Student: The target is an acylphosphatase from Betaproteobacteria, with this sequence: MPELHVIVSGRVQGVGFRDATQDMGQQLGLAGWVRNRSDGTVQVYARGEAPMLGELRAWLASGPPLARVDGVLDLPVSGNERSISPSQSFARLPTL

The starting binder is this nanobody: QVQLVESGGGSVQPGGSLRLSCVVSGYTFPIRLMGWFRQVPGKGLEWVSGIEPGTGVTYYADSVKGRFTISQDNAKNTVYLQMNSLKPEDTAMYYCAALVFDSVANKYYRYWGKGTQVTVSS

Tutor: Every verdict on binding here is computed from predicted structures, so neither the structures nor the outcomes are measured.

Student: Numbering sequentially along each chain, does L to Y at binder position 33 strengthen or weaken the complex?

Tutor: It is predicted to weaken it. L33, in CDR1, rests against the target's helical residues P51, M52 and E55. With tyrosine there, the binder has no reliable placement. The larger ring may not fit where leucine does, so the starting design stays.

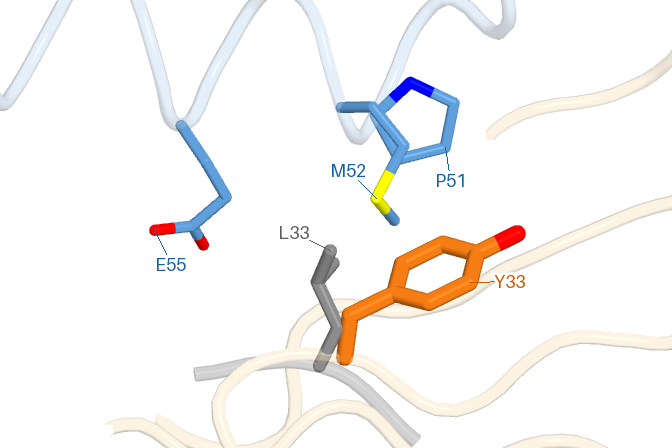
L to Y at position 33, with the old side chain in grey, the new one in orange, and target residues P51, M52 and E55 in blue. Throughout, dashed lines are the polar contacts of just the one model drawn; the description keeps to bonds found in a majority of the models.

Student: Tell me what K to R at position 107 does to affinity for the target.

Tutor: It leaves predicted affinity about unchanged. K107, in CDR3, only grazes the target's M24 and Q27, and arginine just brushes Q27. Exchanging one long, positive side chain for another at the edge of the interface seems to matter little. The edit is not carried forward.

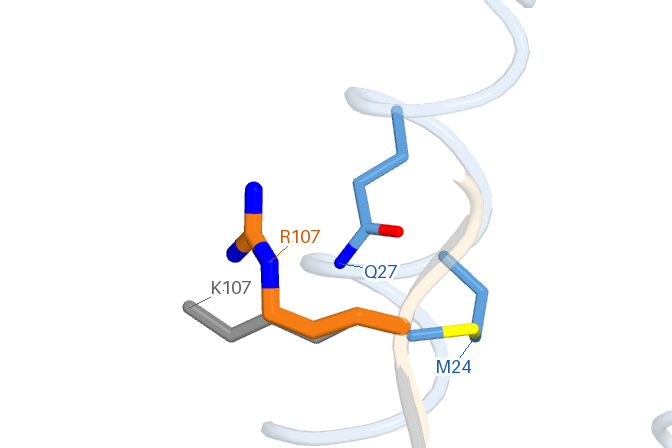
K to R at position 107, with target residues M24 and Q27.

Student: Hypothetically, would L to K at position 33 make this binder worse or better?

Tutor: Worse, in the prediction. Lysine might seem a good partner for the target's E55, but leucine also lies against the nonpolar P51 and M52, and this mutant finds no convincing pose. Burying a charge there probably costs more than a salt bridge could return. L33 stays.

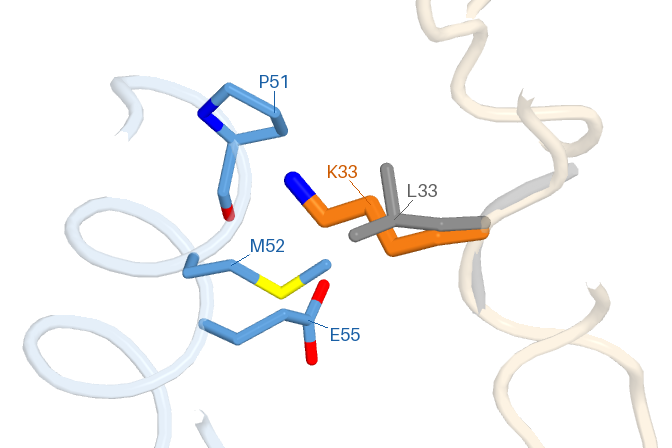
L to K at position 33, laid onto the earlier design's pose beside target residues P51, M52 and E55.

Student: Where does a mutant with V to L at position 100 and Y to F at position 108 land relative to the best design so far?

Tutor: Above it in predicted binding, so both CDR3 edits are kept. Position 100 makes no lasting target contact with either side chain. Y108 lies against the target's M24, L28 and E55 and forms hydrogen bonds to E55. Phenylalanine lacks the hydroxyl and gives up E55, settling against M24, Q27 and L28 while keeping the backbone hydrogen bond to Q27.

Elsewhere, the binder's L99 shifts from the target's E55 to M52, its N106 meets M24, and its E52 comes close to the similarly charged E55. A plain aromatic ring may suit the greasy M24 and L28 patch better, but the edits arrive together, so neither can take the credit alone.

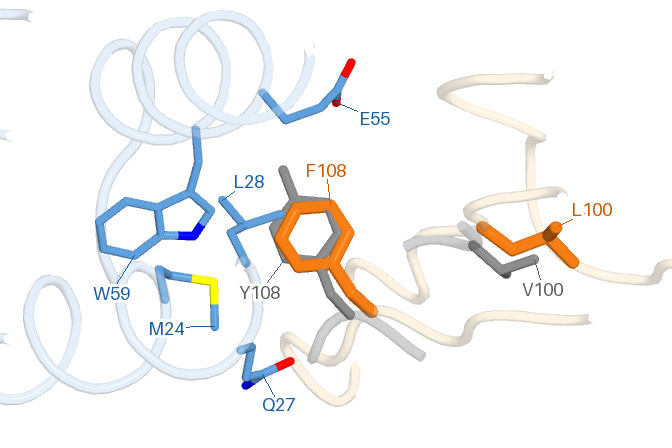
V to L at position 100 and Y to F at position 108, with target residues M24, Q27, L28, E55 and W59.

Student: Does R to K at position 32, together with K to Y at position 107, favour binding or disfavour it?

Tutor: It strongly disfavours predicted binding. R32, in CDR1, lies along the target's E55 and forms a salt bridge with it, while K107 only skims Q27. The mutant cannot be placed with confidence. Lysine keeps the charge at 32 but lacks arginine's broad, flat hydrogen-bonding group, and tyrosine removes the charge at 107. Either could matter, and neither is kept.

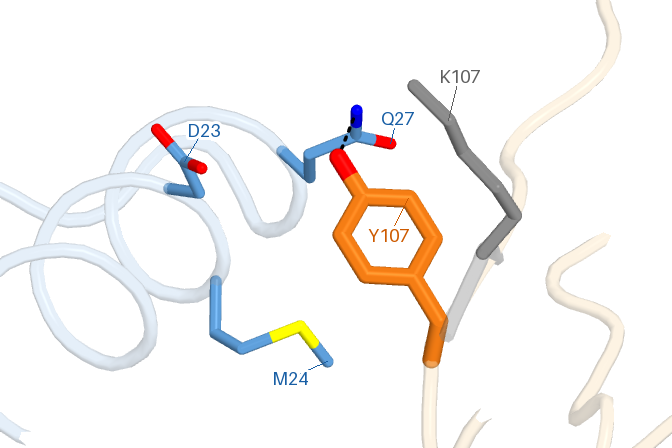
K to Y at position 107, with target residues D23, M24 and Q27.

Student: Does Y to E at position 59 strengthen or weaken the complex?

Tutor: It weakens the modelled complex. Y59, in CDR2, covers the target's A50 and P51, and with glutamate no dependable pose emerges. Aromatic rings often stack well on proline, whereas a carboxylate probably has little to gain from that nonpolar surface. Y59 stays.

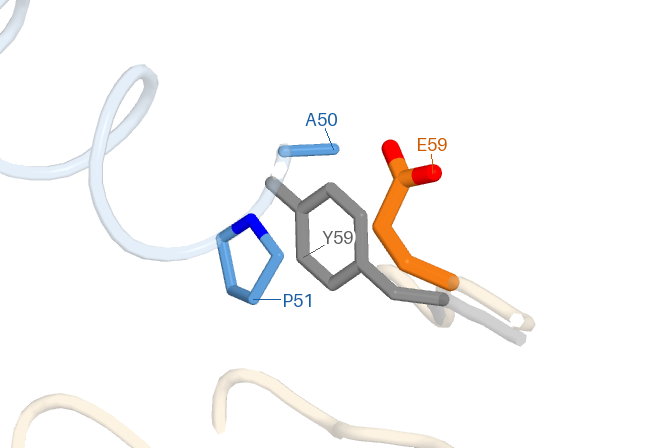
Y to E at position 59, with target residues A50 and P51.

Student: Tell me what R to K at position 32 with K to N at position 107 does to affinity.

Tutor: It lowers predicted affinity sharply, and both edits are dropped. The binding geometry is too uncertain to say whether lysine retains arginine's salt bridge to the target's E55. It is tempting to blame K32, but both mutants carrying it also lose the positive charge at 107, so the causes remain entangled.

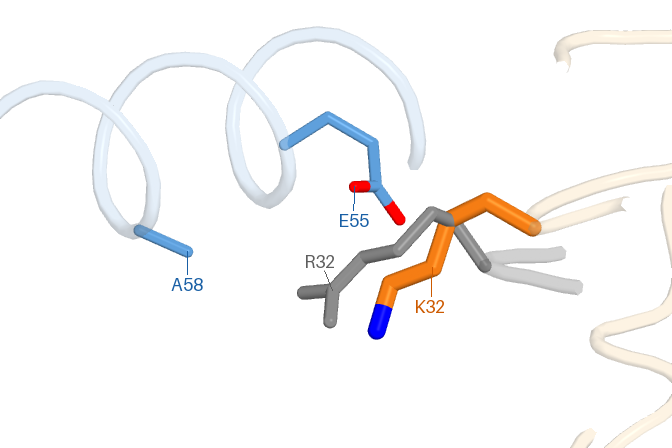
R to K at position 32, with target residues E55 and A58.

Student: Would R to G at position 32, on its own, make the binder worse or better?

Tutor: Worse, as computed. Glycine has no side chain, so the salt bridge disappears and only a faint contact with the target's E55 remains. The binder's L33 also loses M52. Its L99 gains contact with E55 and its F101 with M24, but these apparently do not compensate. R32 stays.

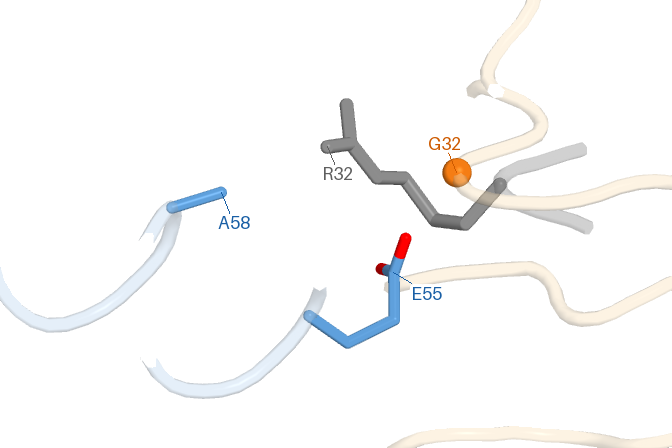
R to G at position 32, with target residues E55 and A58.

Student: Where does R to G at position 32 plus Y to M at position 59 land against the best design so far?

Tutor: Far below it in the predictions, with no trustworthy pose. The mutant gives up both the arginine that pairs with the target's E55 and the ring over A50 and P51. The drop is larger than with G32 alone, which suggests that flexible methionine is a poor substitute for tyrosine, at least alongside that glycine. Neither edit is kept.

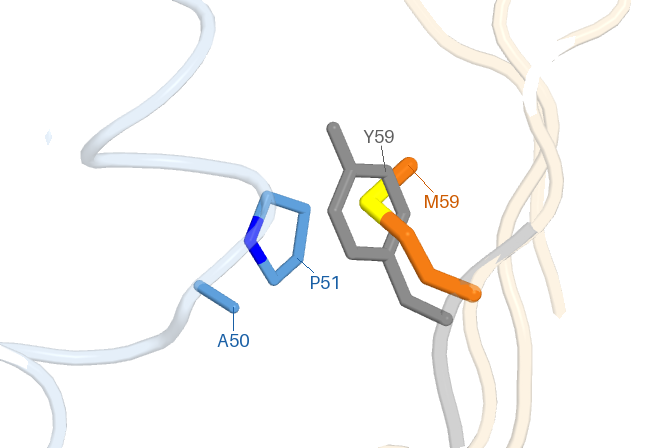
Y to M at position 59, with target residues A50 and P51.

Student: Do F to L at position 101 and K to A at position 107 together favour binding or disfavour it?

Tutor: They are predicted to disfavour it heavily, and both are set aside. F101, in CDR3, leans on the target's W59, while K107 hardly reaches Q27. How the mutant would sit is unresolved. Losing a contact between aromatic rings is a plausible cause, though the loss of lysine may contribute too.

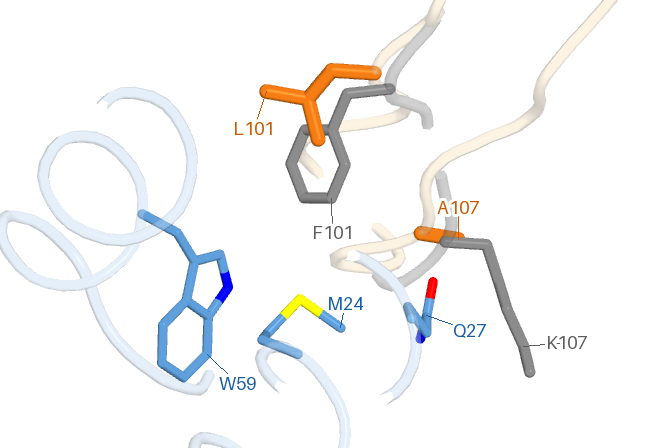
F to L at position 101 and K to A at position 107, laid onto the earlier design's pose with target residues M24, Q27 and W59.

Student: Does T to I at position 58 strengthen or weaken the complex?

Tutor: It strengthens the predicted complex, and this becomes the best design so far. Neither side chain at this CDR2 position touches the target consistently, and the binder's L33 actually loses its contacts with M52 and E55. The contacts do not explain the gain.

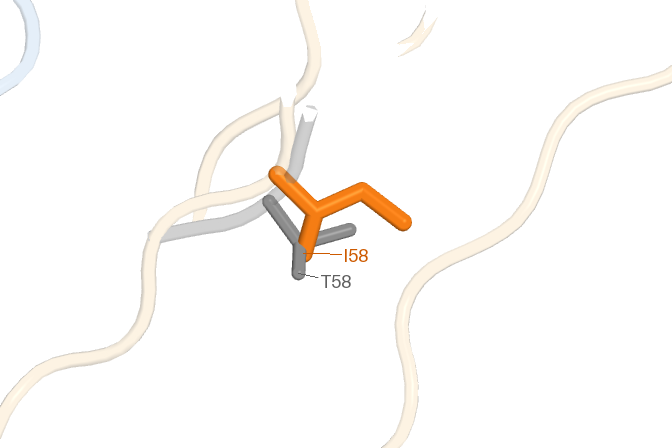
T to I at position 58, with no target residue near enough to be drawn.

Student: With I58 in place, tell me what L to Y at position 33 does to affinity.

Tutor: It greatly lowers the expected affinity. L33 now rests only on the target's P51, yet tyrosine again leaves the binder without a clear placement. A residue with few contacts may still have little room to grow. L33 stays.

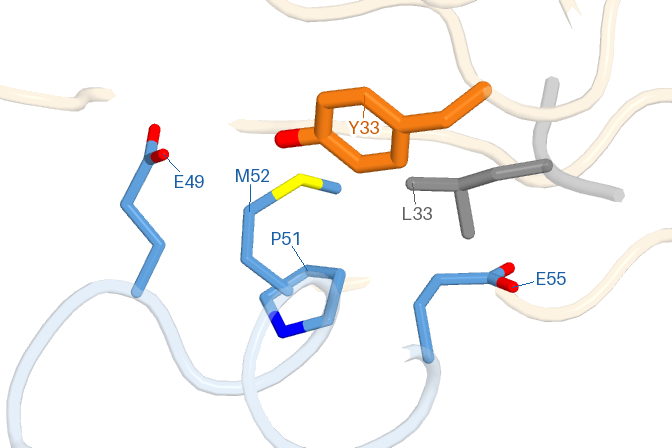
L to Y at position 33, with target residues E49, P51, M52 and E55.

Student: Hypothetically, would E to T at position 52 make the binder worse or better?

Tutor: Far better, by prediction, and the edit is carried forward. The binder's E52, in CDR2, holds a negative charge close to the target's negative E55. Threonine is shorter and neutral and only brushes E55, while the binder's F101 gains contact with M24. The likely benefit is relief of charge repulsion, which needs no strong contact from the new side chain.

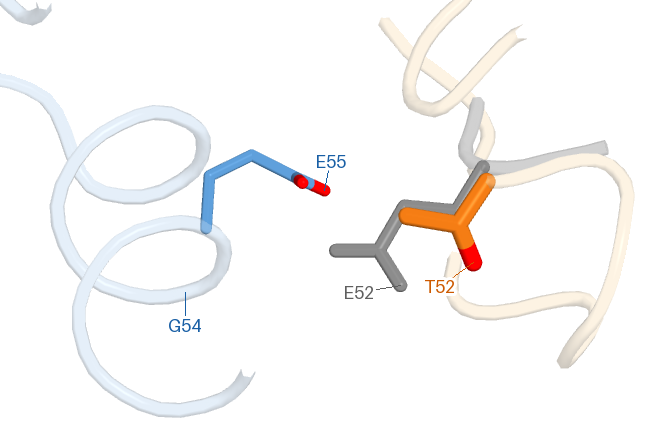
E to T at position 52, with target residues G54 and E55.

Student: Where does the F to H mutant at position 108 land relative to the best design so far?

Tutor: Far below it in computed binding. F108 nestles against the target's M24, Q27 and L28. Histidine still meets M24 and L28, keeps the backbone hydrogen bond to Q27, reaches E55, and adds hydrogen bonds to Q27 and E55. Those bonds may not repay the cost of taking a polar ring out of water and setting it on a hydrophobic patch. F108 stays.

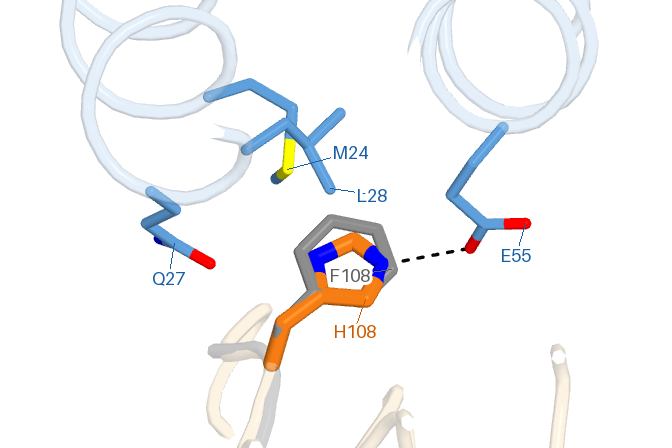
F to H at position 108, with target residues M24, Q27, L28 and E55.

Student: Does F to Q at position 108 favour binding or disfavour it?

Tutor: It strongly disfavours modelled binding and is not kept. Glutamine replaces the ring on the target's M24, Q27 and L28 with a flexible polar amide, and no credible pose results. Together with histidine, this points to a preference for a nonpolar ring here.

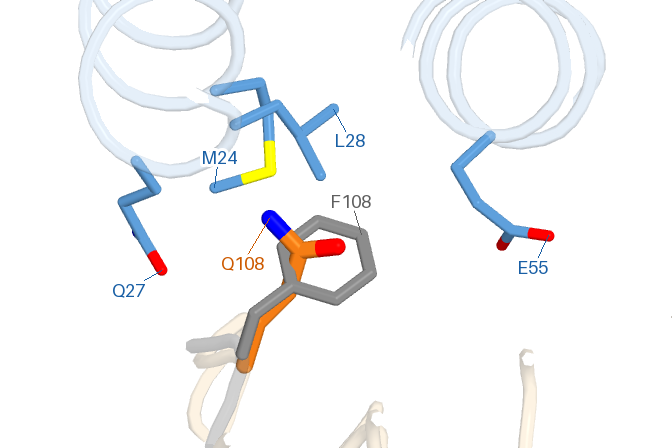
F to Q at position 108, laid onto the earlier design's pose with target residues M24, Q27, L28 and E55.

Student: Does Y to I at position 59 strengthen or weaken the complex?

Tutor: It is predicted to weaken it greatly, so Y59 stays. Isoleucine touches the target's A50 and P51 just as tyrosine does, so the contacts alone do not account for the drop. Given the glutamate and methionine mutants, a reasonable inference is that this spot needs a flat aromatic face, and being hydrophobic is not enough.

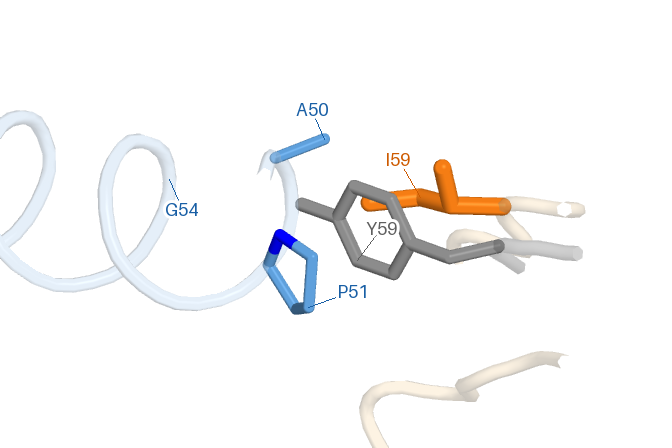
Y to I at position 59, with target residues A50, P51 and G54.

Student: Which design is best overall?

Tutor: The one combining E to T at position 52, T to I at position 58, V to L at position 100 and Y to F at position 108. Its predicted binding is far better than the starting design's, with moderate confidence in the modelled interface.

Its sequence is: QVQLVESGGGSVQPGGSLRLSCVVSGYTFPIRLMGWFRQVPGKGLEWVSGITPGTGVIYYADSVKGRFTISQDNAKNTVYLQMNSLKPEDTAMYYCAALLFDSVANKFYRYWGKGTQVTVSS

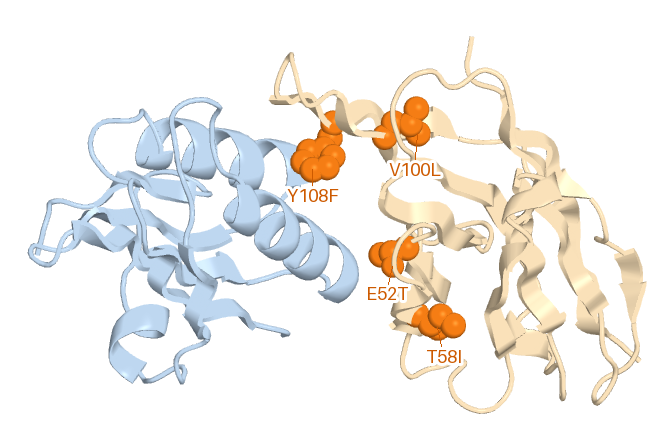
The whole final complex, with the target in pale blue, the binder in pale orange, and the side chains that differ from the start as orange spheres.

Student: What does this target want from a binder?

Tutor: The predictions favour aromatic and nonpolar side chains over its mostly helical site. The binder's F108 covers the target's M24, Q27 and L28, and F101 meets M24 and W59. Around the target's P51 sit the binder's Y59, L33 and framework W47, while L99 rests on M52. Polar contacts complete the fit: the binder's R32 forms a salt bridge with E55, N106 hydrogen-bonds to W59, and both N106 and F108 make backbone hydrogen bonds to Q27.

Near the target's E55, the predictions favour arginine at binder position 32 and a small neutral residue such as threonine at 52. They also favour leucine at 33, tyrosine at 59, phenylalanine at 108 and, for unclear reasons, isoleucine at 58. The case for L100, F101 and a positive charge at 107 is less certain, because it rests on paired edits. They argue against a negative charge facing E55, a bulky ring or a charge at 33, losing the ring at 59, and polar side chains at 108, even ones that add hydrogen bonds.